Student: The target is a response regulator transcription factor from Chitinophagaceae, possibly just one domain: MKKVMIIEDDEAILDALSIIFTRAGYETSGFINGNFLLEGEFDIPDLFVIDKLLLGVDGLDICKYLKGLPATQHLPIIILSATPYLQEQVKRAGADGYLEKPFSNNNLLQLAEDLLNGTNRPLH

The starting antibody Fv, numbered sequentially along each chain, is: VH: EVQLVESGGGLIQPGGSLRLSCAASGLTISKKGLHWVRQAPGKGLEWVSVLMYQQPPQYADSVKGRFTISRNNSKNTLYLQMNSLRAEDTAIYYCAWIRDLGFGSWGQGTLVTVSS VL: DIQMTQSPSSVSASVGDRVTITCRASQGISSLLAWYQQKPGKAPQLLIYAASKLQSGVPPRFSGSGSGTDFTLTITSLQPEDFASYYCQQPYFPSGITFGGGTKVEIK

Co-folded model of the target and the binder:
């Protein structure tokens, strides 16, 4: 069973994302902020799903931090954003996937499956 | 109350080895991100190394290959093994714990002097 | 590697003065910046984390601001206990955590 960590400060959205992934057969963990990740005290998942806009540490900064650590640098990270036109910023932070809100459940789950089961390089 | 107490500093010749210890109380270190930070006399702060939960250790470029960070969970103690010591390694060495996105807990430091 | 350029290296000031210390990162670090105070012979103490959030027990005369690359620590009414050295710090890898060069705040 693959593990997904979800960081989203809106509790309703966090609950919805947790349900989407749990119903798709993932073991999910959800958090309202990502500050603990920078403290080095977390269980490593198979996939990160991180909202860009967060209270505390911004989602792109979390992504950049995780991509700098040996045990997480190669793990897939999906950035979710309500703010359009962030594709270049997301790519510079090292994220593997990006979805603008609103998105379909199927698009999110397909992206997650592609990153976990295919190459972690979207170019090929 | 969290307390971090460093020990093992002293005078050593260039090329020598030393092991620093940081004994923790009020905190169980087994899953914590713990760091070494040093300060040469009269100089600024320099990060040295971190041991994080489920991550390989990380080191500053200046010490990579010469220093090894480790911990003994049963003794609740962090270590810094320093090999091939150089004069520029002379510093007070602090252990520090990240909390609230900053180093909120520090030890008192232990002095390492590397000279001929 | 992210370099932190801190200025000034020292400042002479009187009790009651407003003191401003700046820190510039060589690349964007969003709001991931901490400020520390260090008195002679003591370990550093955390003042501000996440650029602007005061650590518990820190007096409100201390404030932090900035994001991206340019950050400021302000002491709005300098007190005798504030004469110390101050450091900024960023947390990003893989080159590791880096500190600014420090600012010594001295009695005029």
């Amino acid at each position: 069973m693959k593990k997904v960590m979800i960081i989203e400060d809106d509790e309703a959205i966090l609950d919805a994302l947790s349900i989407i992934f749990t119903r798709a057969g993932y073991e999910t963990s959800g958090f309202i902020n990502g500050n603990f990740l920078l403290e080095g005290e977390f269980d490593i998942p198979d996939l990160f799903v991180i909202d860009k806009l967060l209270l505390g540490v911004d989602g792109l900064d979390i992504c950049k931090y995780l991509k700098g650590l040996p045990a997480t640098q190669h793990l897939p990270i999906i950035i979710l954003s309500a703010t359009p036109y962030l594709q270049e910023q997301v790519k510079r932070a090292g994220a593997d996937g990006y979805l603008e809100k609103p998105f379909s459940n199927n698009n999110l789950l397909q992206l997650a499956e592609d990153l976990l089961n295919g190459t972690n390089r979207p170019l090929h | 109350e969290v307390q971090l107490v460093e020990s093992g500093g002293g005078l050593i010749q260039p090329g020598g080895s030393l092991r620093l210890s940081c004994a923790a109380s009020g905190l169980t270190i087994s899953k914590k991100g713990l760091h070494w930070v040093r300060q040469a006399p009269g100089k600024g702060l320099e990060w040295v190394s971190v041991l994080m939960y489920q991550q390989p250790p990380q080191y500053a470029d200046s010490v990579k290959g010469r220093f090894t960070i480790s911990r003994n969970n049963s003794k609740n103690t962090l270590y810094l093994q320093m090999n091939s010591l150089r004069a520029e390694d002379t510093a007070i060495y602090y252990c520090a714990w990240i909390r609230d996105l900053g180093f909120g807990s520090w030890g008192q430091g232990t002095l390492v002097t590397v000279s001929s | 590697d992210i370099q932190m350029t801190q200025s000034p290296s020292s400042v002479s000031a009187s009790v009651g003065d407003r003191v401003t210390i700046t820190c510039r990162a060589s690349q964007g670090i969003s709001s991931l910046l901490a400020w520390y105070q260090q008195k002679p012979g003591k370990a550093p103490q955390l003042l501000i984390y996440a650029a602007s959030k005061l650590q518990s027990g820190v007096p409100p005369r201390f404030s932090g601001s900035g994001s991206g690359t340019d950050f400021t620590l302000t002491i709005t009414s300098l007190q005798p206990e504030d004469f110390a050295s101050y450091y900024c710090q960023q947390p990003y890898f893989p080159s590791g955590i880096t500190f600014g060069g420090g600012t010594k705040v001295e009695i005029k």

All structures and outcomes here are computer predictions, not laboratory measurements.

Do VL S30R and VL P91T reduce affinity?

Tutor: Yes, predicted affinity falls sharply. VL S30 hydrogen-bonds to target D61, while VL P91 only grazes target Y65. The variant has no reliable pose, so the cause is unclear.

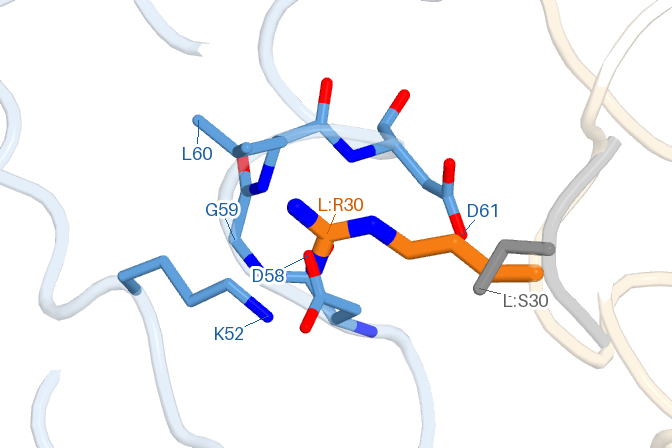
VL S30R overlaid on the reference pose near target D58 and D61, with the old side chain gray, the new orange and target residues blue. Each close-up shows one of several predicted models, with close polar atoms joined by dashes; a bond that most other predictions lack is treated as absent in the text.

Student: Say what VH K32Y with VL L32I does to the interaction.

Tutor: It loosens greatly in the model, leaving no dependable pose. VH K32 forms a salt bridge with target E41, which tyrosine cannot replace. VL L32 rests against target L38 and V57, so reshaping it may also matter.

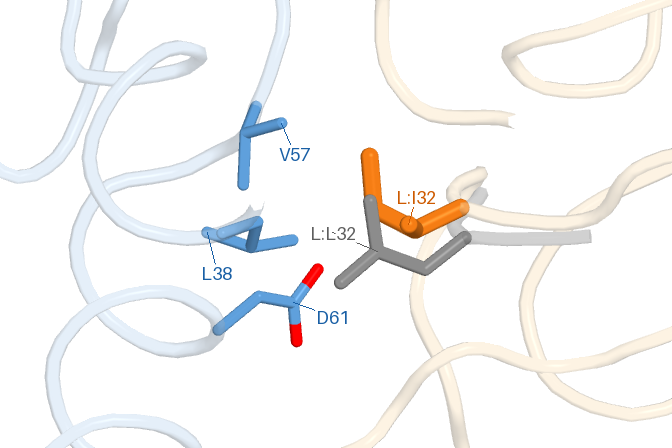
VL L32I overlaid on the reference pose near target L38, V57 and D61.

Student: After VH K32V and VH L101A, does binding go down?

Tutor: Yes, it is predicted to drop. Valine still touches target E41 but loses the salt bridge. VH L101, in CDR-H3, lies against target N35, L38 and V57, whereas alanine scarcely reaches the last two. Either loss could contribute.

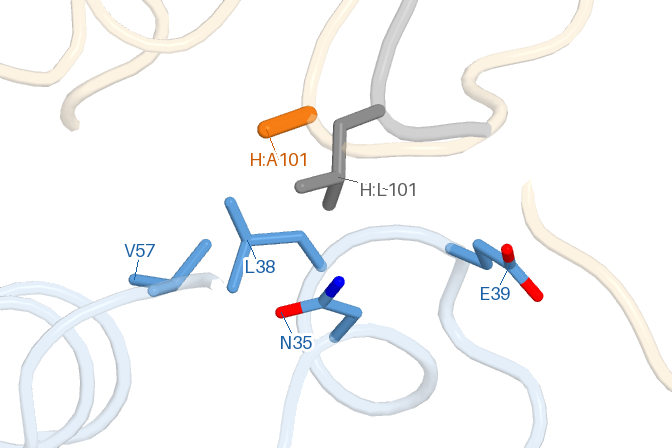
VH L101A beside target N35, L38, E39 and V57.

Student: Does the variant with VH Q58E and VL L32F lose or gain affinity?

Tutor: It loses heavily in the prediction. VH Q58 sits against target P70, and VL L32 against target L38 and V57. Glutamate adds negative charge near an acidic target, but without a trustworthy pose I cannot blame either substitution.

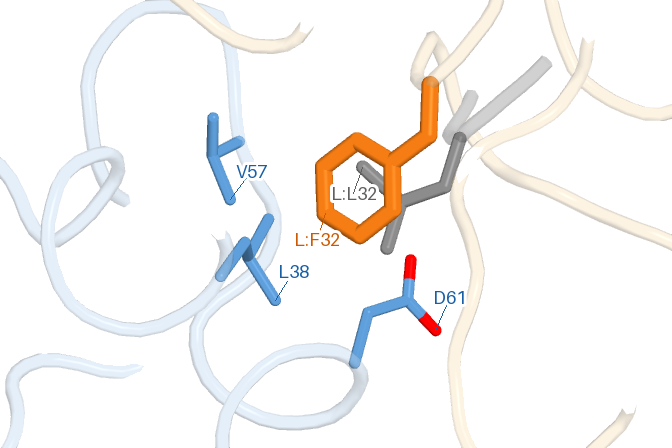
VL L32F beside target L38, V57 and D61.

Student: Do VH K32S and VH L101E reduce affinity?

Tutor: Yes, computed affinity drops steeply, and no convincing pose emerges. Serine gives up the salt bridge to target E41. Glutamate would put a charge by hydrophobic target L38 and V57, close to acidic E39, which is plausibly unfavorable.

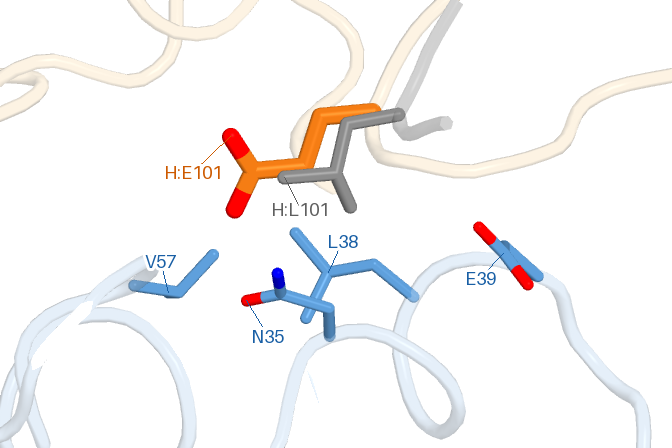
VH L101E overlaid on the reference pose near target N35, L38, E39 and V57.

Student: What do VH Y53K and VL F93W do to the interaction?

Tutor: They tighten it in the model, and this becomes the reference. In CDR-H2, lysine keeps tyrosine's backbone hydrogen bond to target G40 and its contact with F42, and adds a salt bridge to D43. VH Q54 and Q55 gain hydrogen bonds to target D43 and T72, respectively.

VL W93 only brushes target Y65, where phenylalanine lay against Y65 and L69, and VL Y92 loses its hydrogen bond to target D61. Lysine looks the likelier contributor, though it is not isolated.

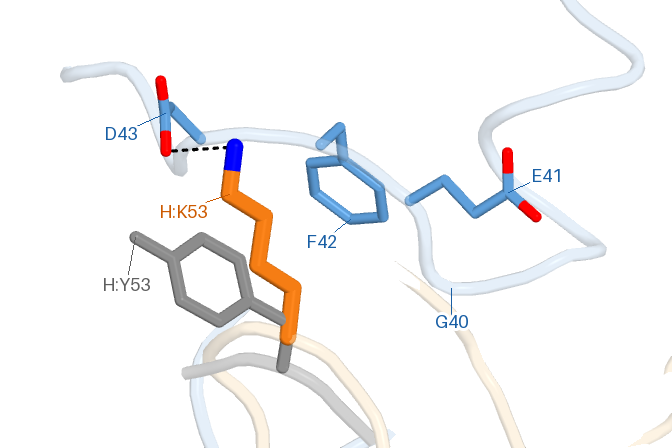
VH Y53K beside target G40, E41, F42 and D43.

Student: With VH I98D and VL S30L, does binding go down?

Tutor: Yes, far down in the prediction, with no settled pose. VH I98 lies against target E39, which might repel aspartate. Leucine also lacks the hydroxyl that lets VL S30 bond to target D61.

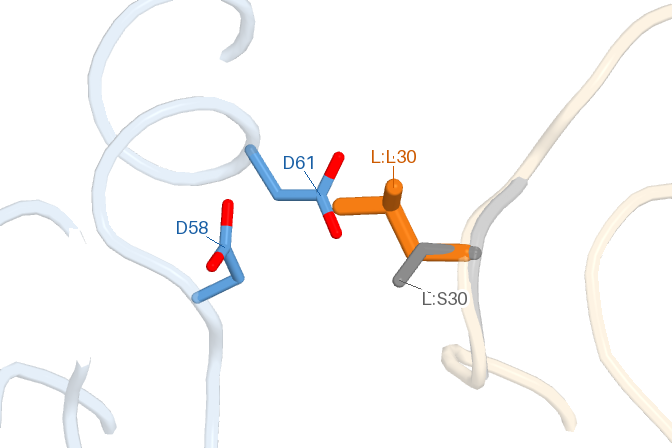
VL S30L overlaid on the reference pose near target D58 and D61.

Student: Is affinity lost or gained with VH Q55Y and VL L32Y?

Tutor: Much is lost, the model suggests. VH Q55 touches target L69 and A71 and hydrogen-bonds to the A71 backbone and T72, while VL L32 meets target L38 and V57. With no credible new pose, this trial cannot separate the two tyrosines' effects.

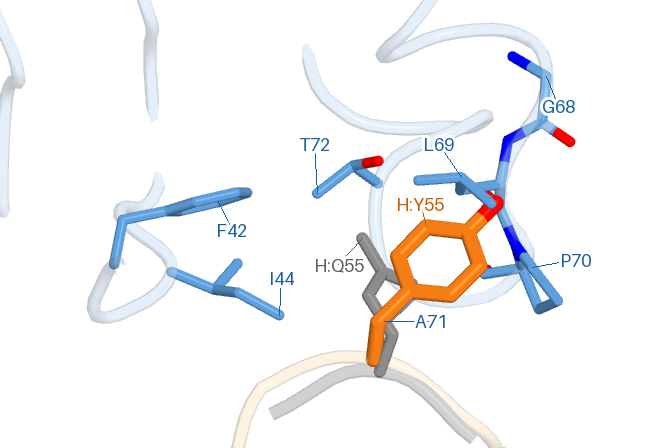
VH Q55Y overlaid on the reference pose near target L69, A71 and T72.

Student: Do VH K32H and VL Y92G reduce affinity?

Tutor: Yes, predicted affinity decreases greatly. Histidine, usually neutral, trades the salt bridge to target E41 for a hydrogen bond. Glycine loses VL Y92's contact with target Y65, and VH Q55 loses its bonds to target A71 and T72. The damage may be shared.

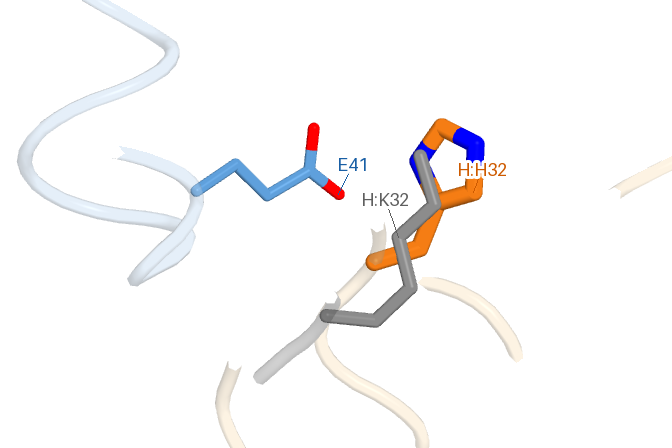
VH K32H beside target E41.

Student: Say how VH Q54F with VL P94R affects the interaction.

Tutor: The modelled interaction loosens severely, and the pose becomes uncertain. VH Q54 hydrogen-bonds to target D43 and the I44 backbone, which a phenyl ring cannot do. VL P94 rests on target G68, and replacing it may reshape CDR-L3.

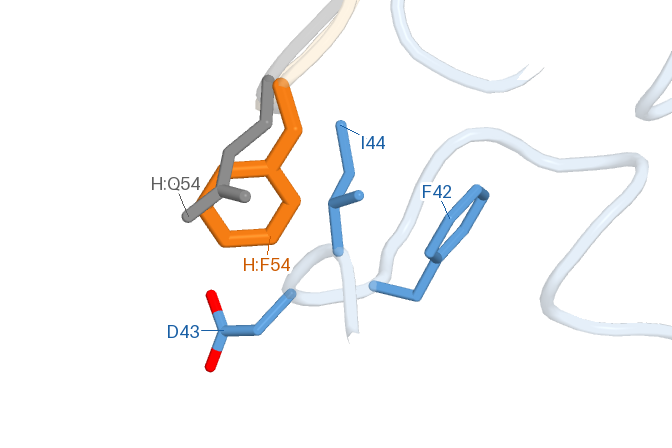
VH Q54F overlaid on the reference pose near target F42, D43 and I44.

Student: After VH R99K and VH L101V, does binding fall?

Tutor: Yes, it is expected to fall a long way. Either residue at VH 99 just skims target E39. Valine at VH 101 touches target N35 but loses leucine's contacts with L38 and V57 and the backbone hydrogen bond to E39. CDR-H2 bonds to target D43 and T72 also disappear. Leucine's reach may matter here.

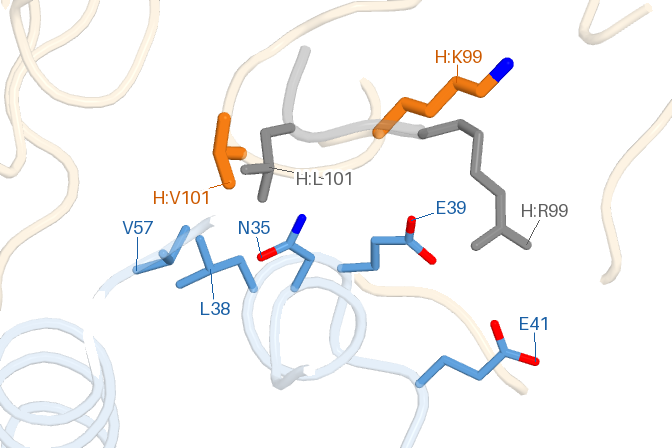
VH L101V and VH R99K near target L38, E39, E41 and V57.

Student: Does pairing VH Q55L with VL L32Y lose or gain affinity?

Tutor: It gains predicted affinity and becomes the reference. VH L55 gives up glutamine's hydrogen bonds and settles against hydrophobic target F42 and I44, while VH P56 moves from target P70 to A71. VL Y32 loses target L38, keeps V57, and hydrogen-bonds to D61 and the D58 backbone, suiting a partly hydrophobic, partly polar patch.

The earlier variant with VL L32Y differs only in having tyrosine at VH 55, so the model clearly prefers leucine to tyrosine there.

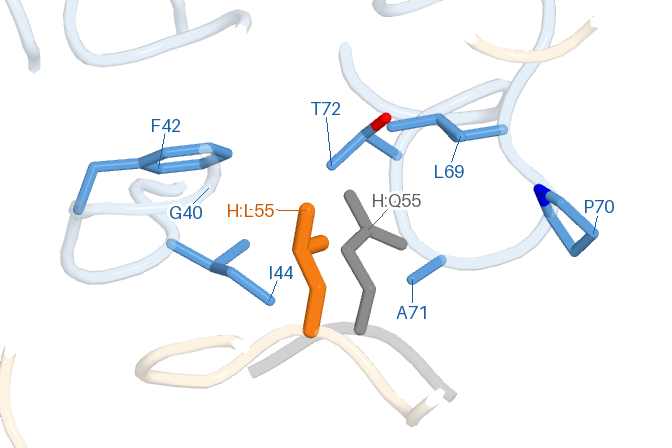
VH Q55L near target F42, I44, L69, A71 and T72.

Student: Do VH D100K and VL S30E reduce affinity?

Tutor: Yes, computed affinity decreases, and the pose shifts. VH 100 keeps its backbone hydrogen bond to target E39, but lysine gains no salt bridge. VL 30 moves from grazing target D61 to touching L55, perhaps through charge repulsion. Despite some new contacts, VH G33 and Q54 lose hydrogen bonds to target E41 and D43.

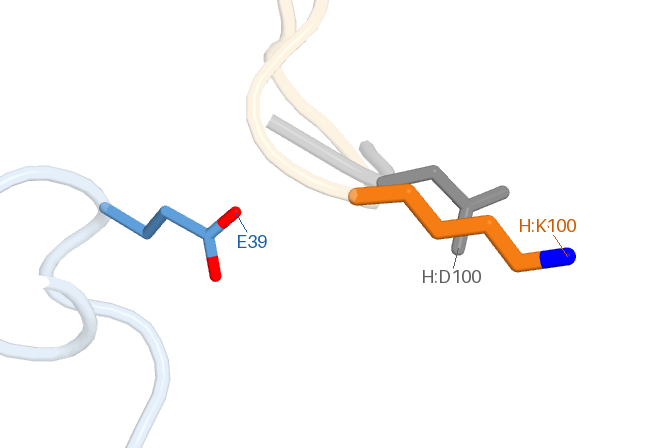
VH D100K near target E39, with the old binder overlaid on the new pose.

Student: What do VL Y32L and VL W93F do to the interaction?

Tutor: These reversions loosen it in the prediction. Leucine keeps target V57 but loses the hydrogen bonds to D58 and D61, and VH G33 loses its bond to target E41. Both rings at VL 93 contact target Y65, so the missing tyrosine is the likelier cause, though unproven.

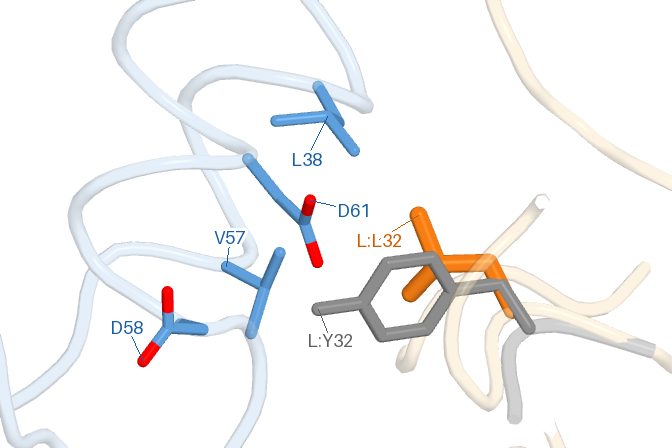
VL Y32L beside target L38, V57, D58 and D61.

Student: With VH K53T and VL P94Y, does binding go down?

Tutor: Yes, predicted binding drops sharply, with no reliable pose. Threonine cannot reproduce lysine's salt bridge to target D43, and tyrosine may disturb the fit of VL P94 against target Y65, G68 and L69.

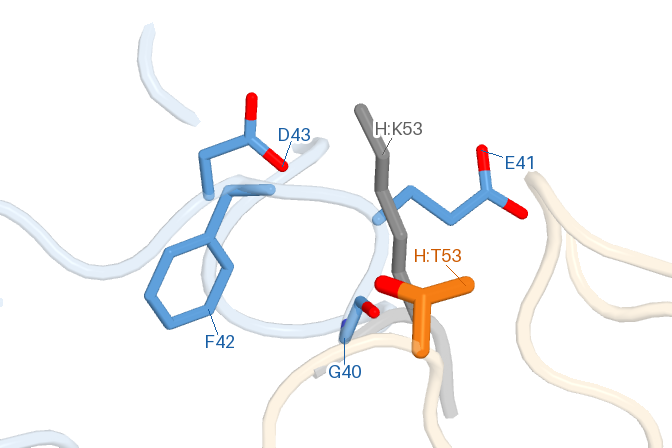
VH K53T overlaid on the reference pose near target G40, E41, F42 and D43.

Student: Which design is best overall?

Tutor: The one carrying VH Y53K, VH Q55L, VL L32Y and VL F93W, whose predicted interface is moderately confident: VH: EVQLVESGGGLIQPGGSLRLSCAASGLTISKKGLHWVRQAPGKGLEWVSVLMKQLPPQYADSVKGRFTISRNNSKNTLYLQMNSLRAEDTAIYYCAWIRDLGFGSWGQGTLVTVSS VL: DIQMTQSPSSVSASVGDRVTITCRASQGISSYLAWYQQKPGKAPQLLIYAASKLQSGVPPRFSGSGSGTDFTLTITSLQPEDFASYYCQQPYWPSGITFGGGTKVEIK

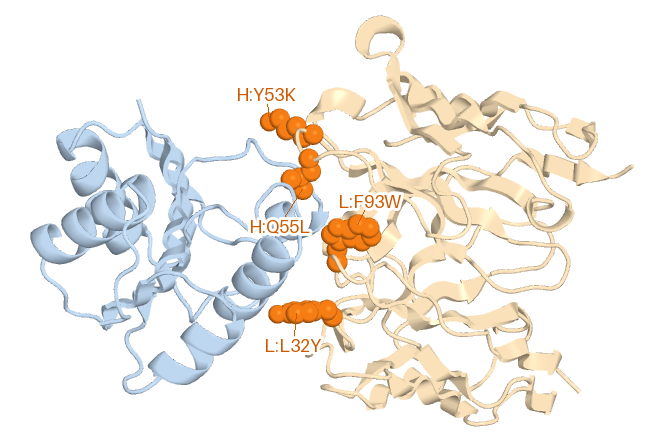
The final complex, with the target pale blue, the binder pale orange and side chains differing from the start as orange spheres.

Student: What does this target want from a binder?

Tutor: The predictions favor positive or hydrogen-bonding side chains along the target's acidic E39 to D43 stretch: VH K32 and W97 by E41, and VH K53 and Q54 by D43. They favor leucines at hydrophobic patches, VH L55 on target F42 and I44 and VH L101 on target L38. VL Y32 supplies a ring for target V57 and a hydrogen bond for D61, while VL W93 and P94 cover target Y65.

They disfavor added acidic residues, tyrosine at VH 55, shorter side chains at VH 101, and replacing VH K32 or VL P94. Because substitutions come in pairs, most of these individual preferences remain inferences.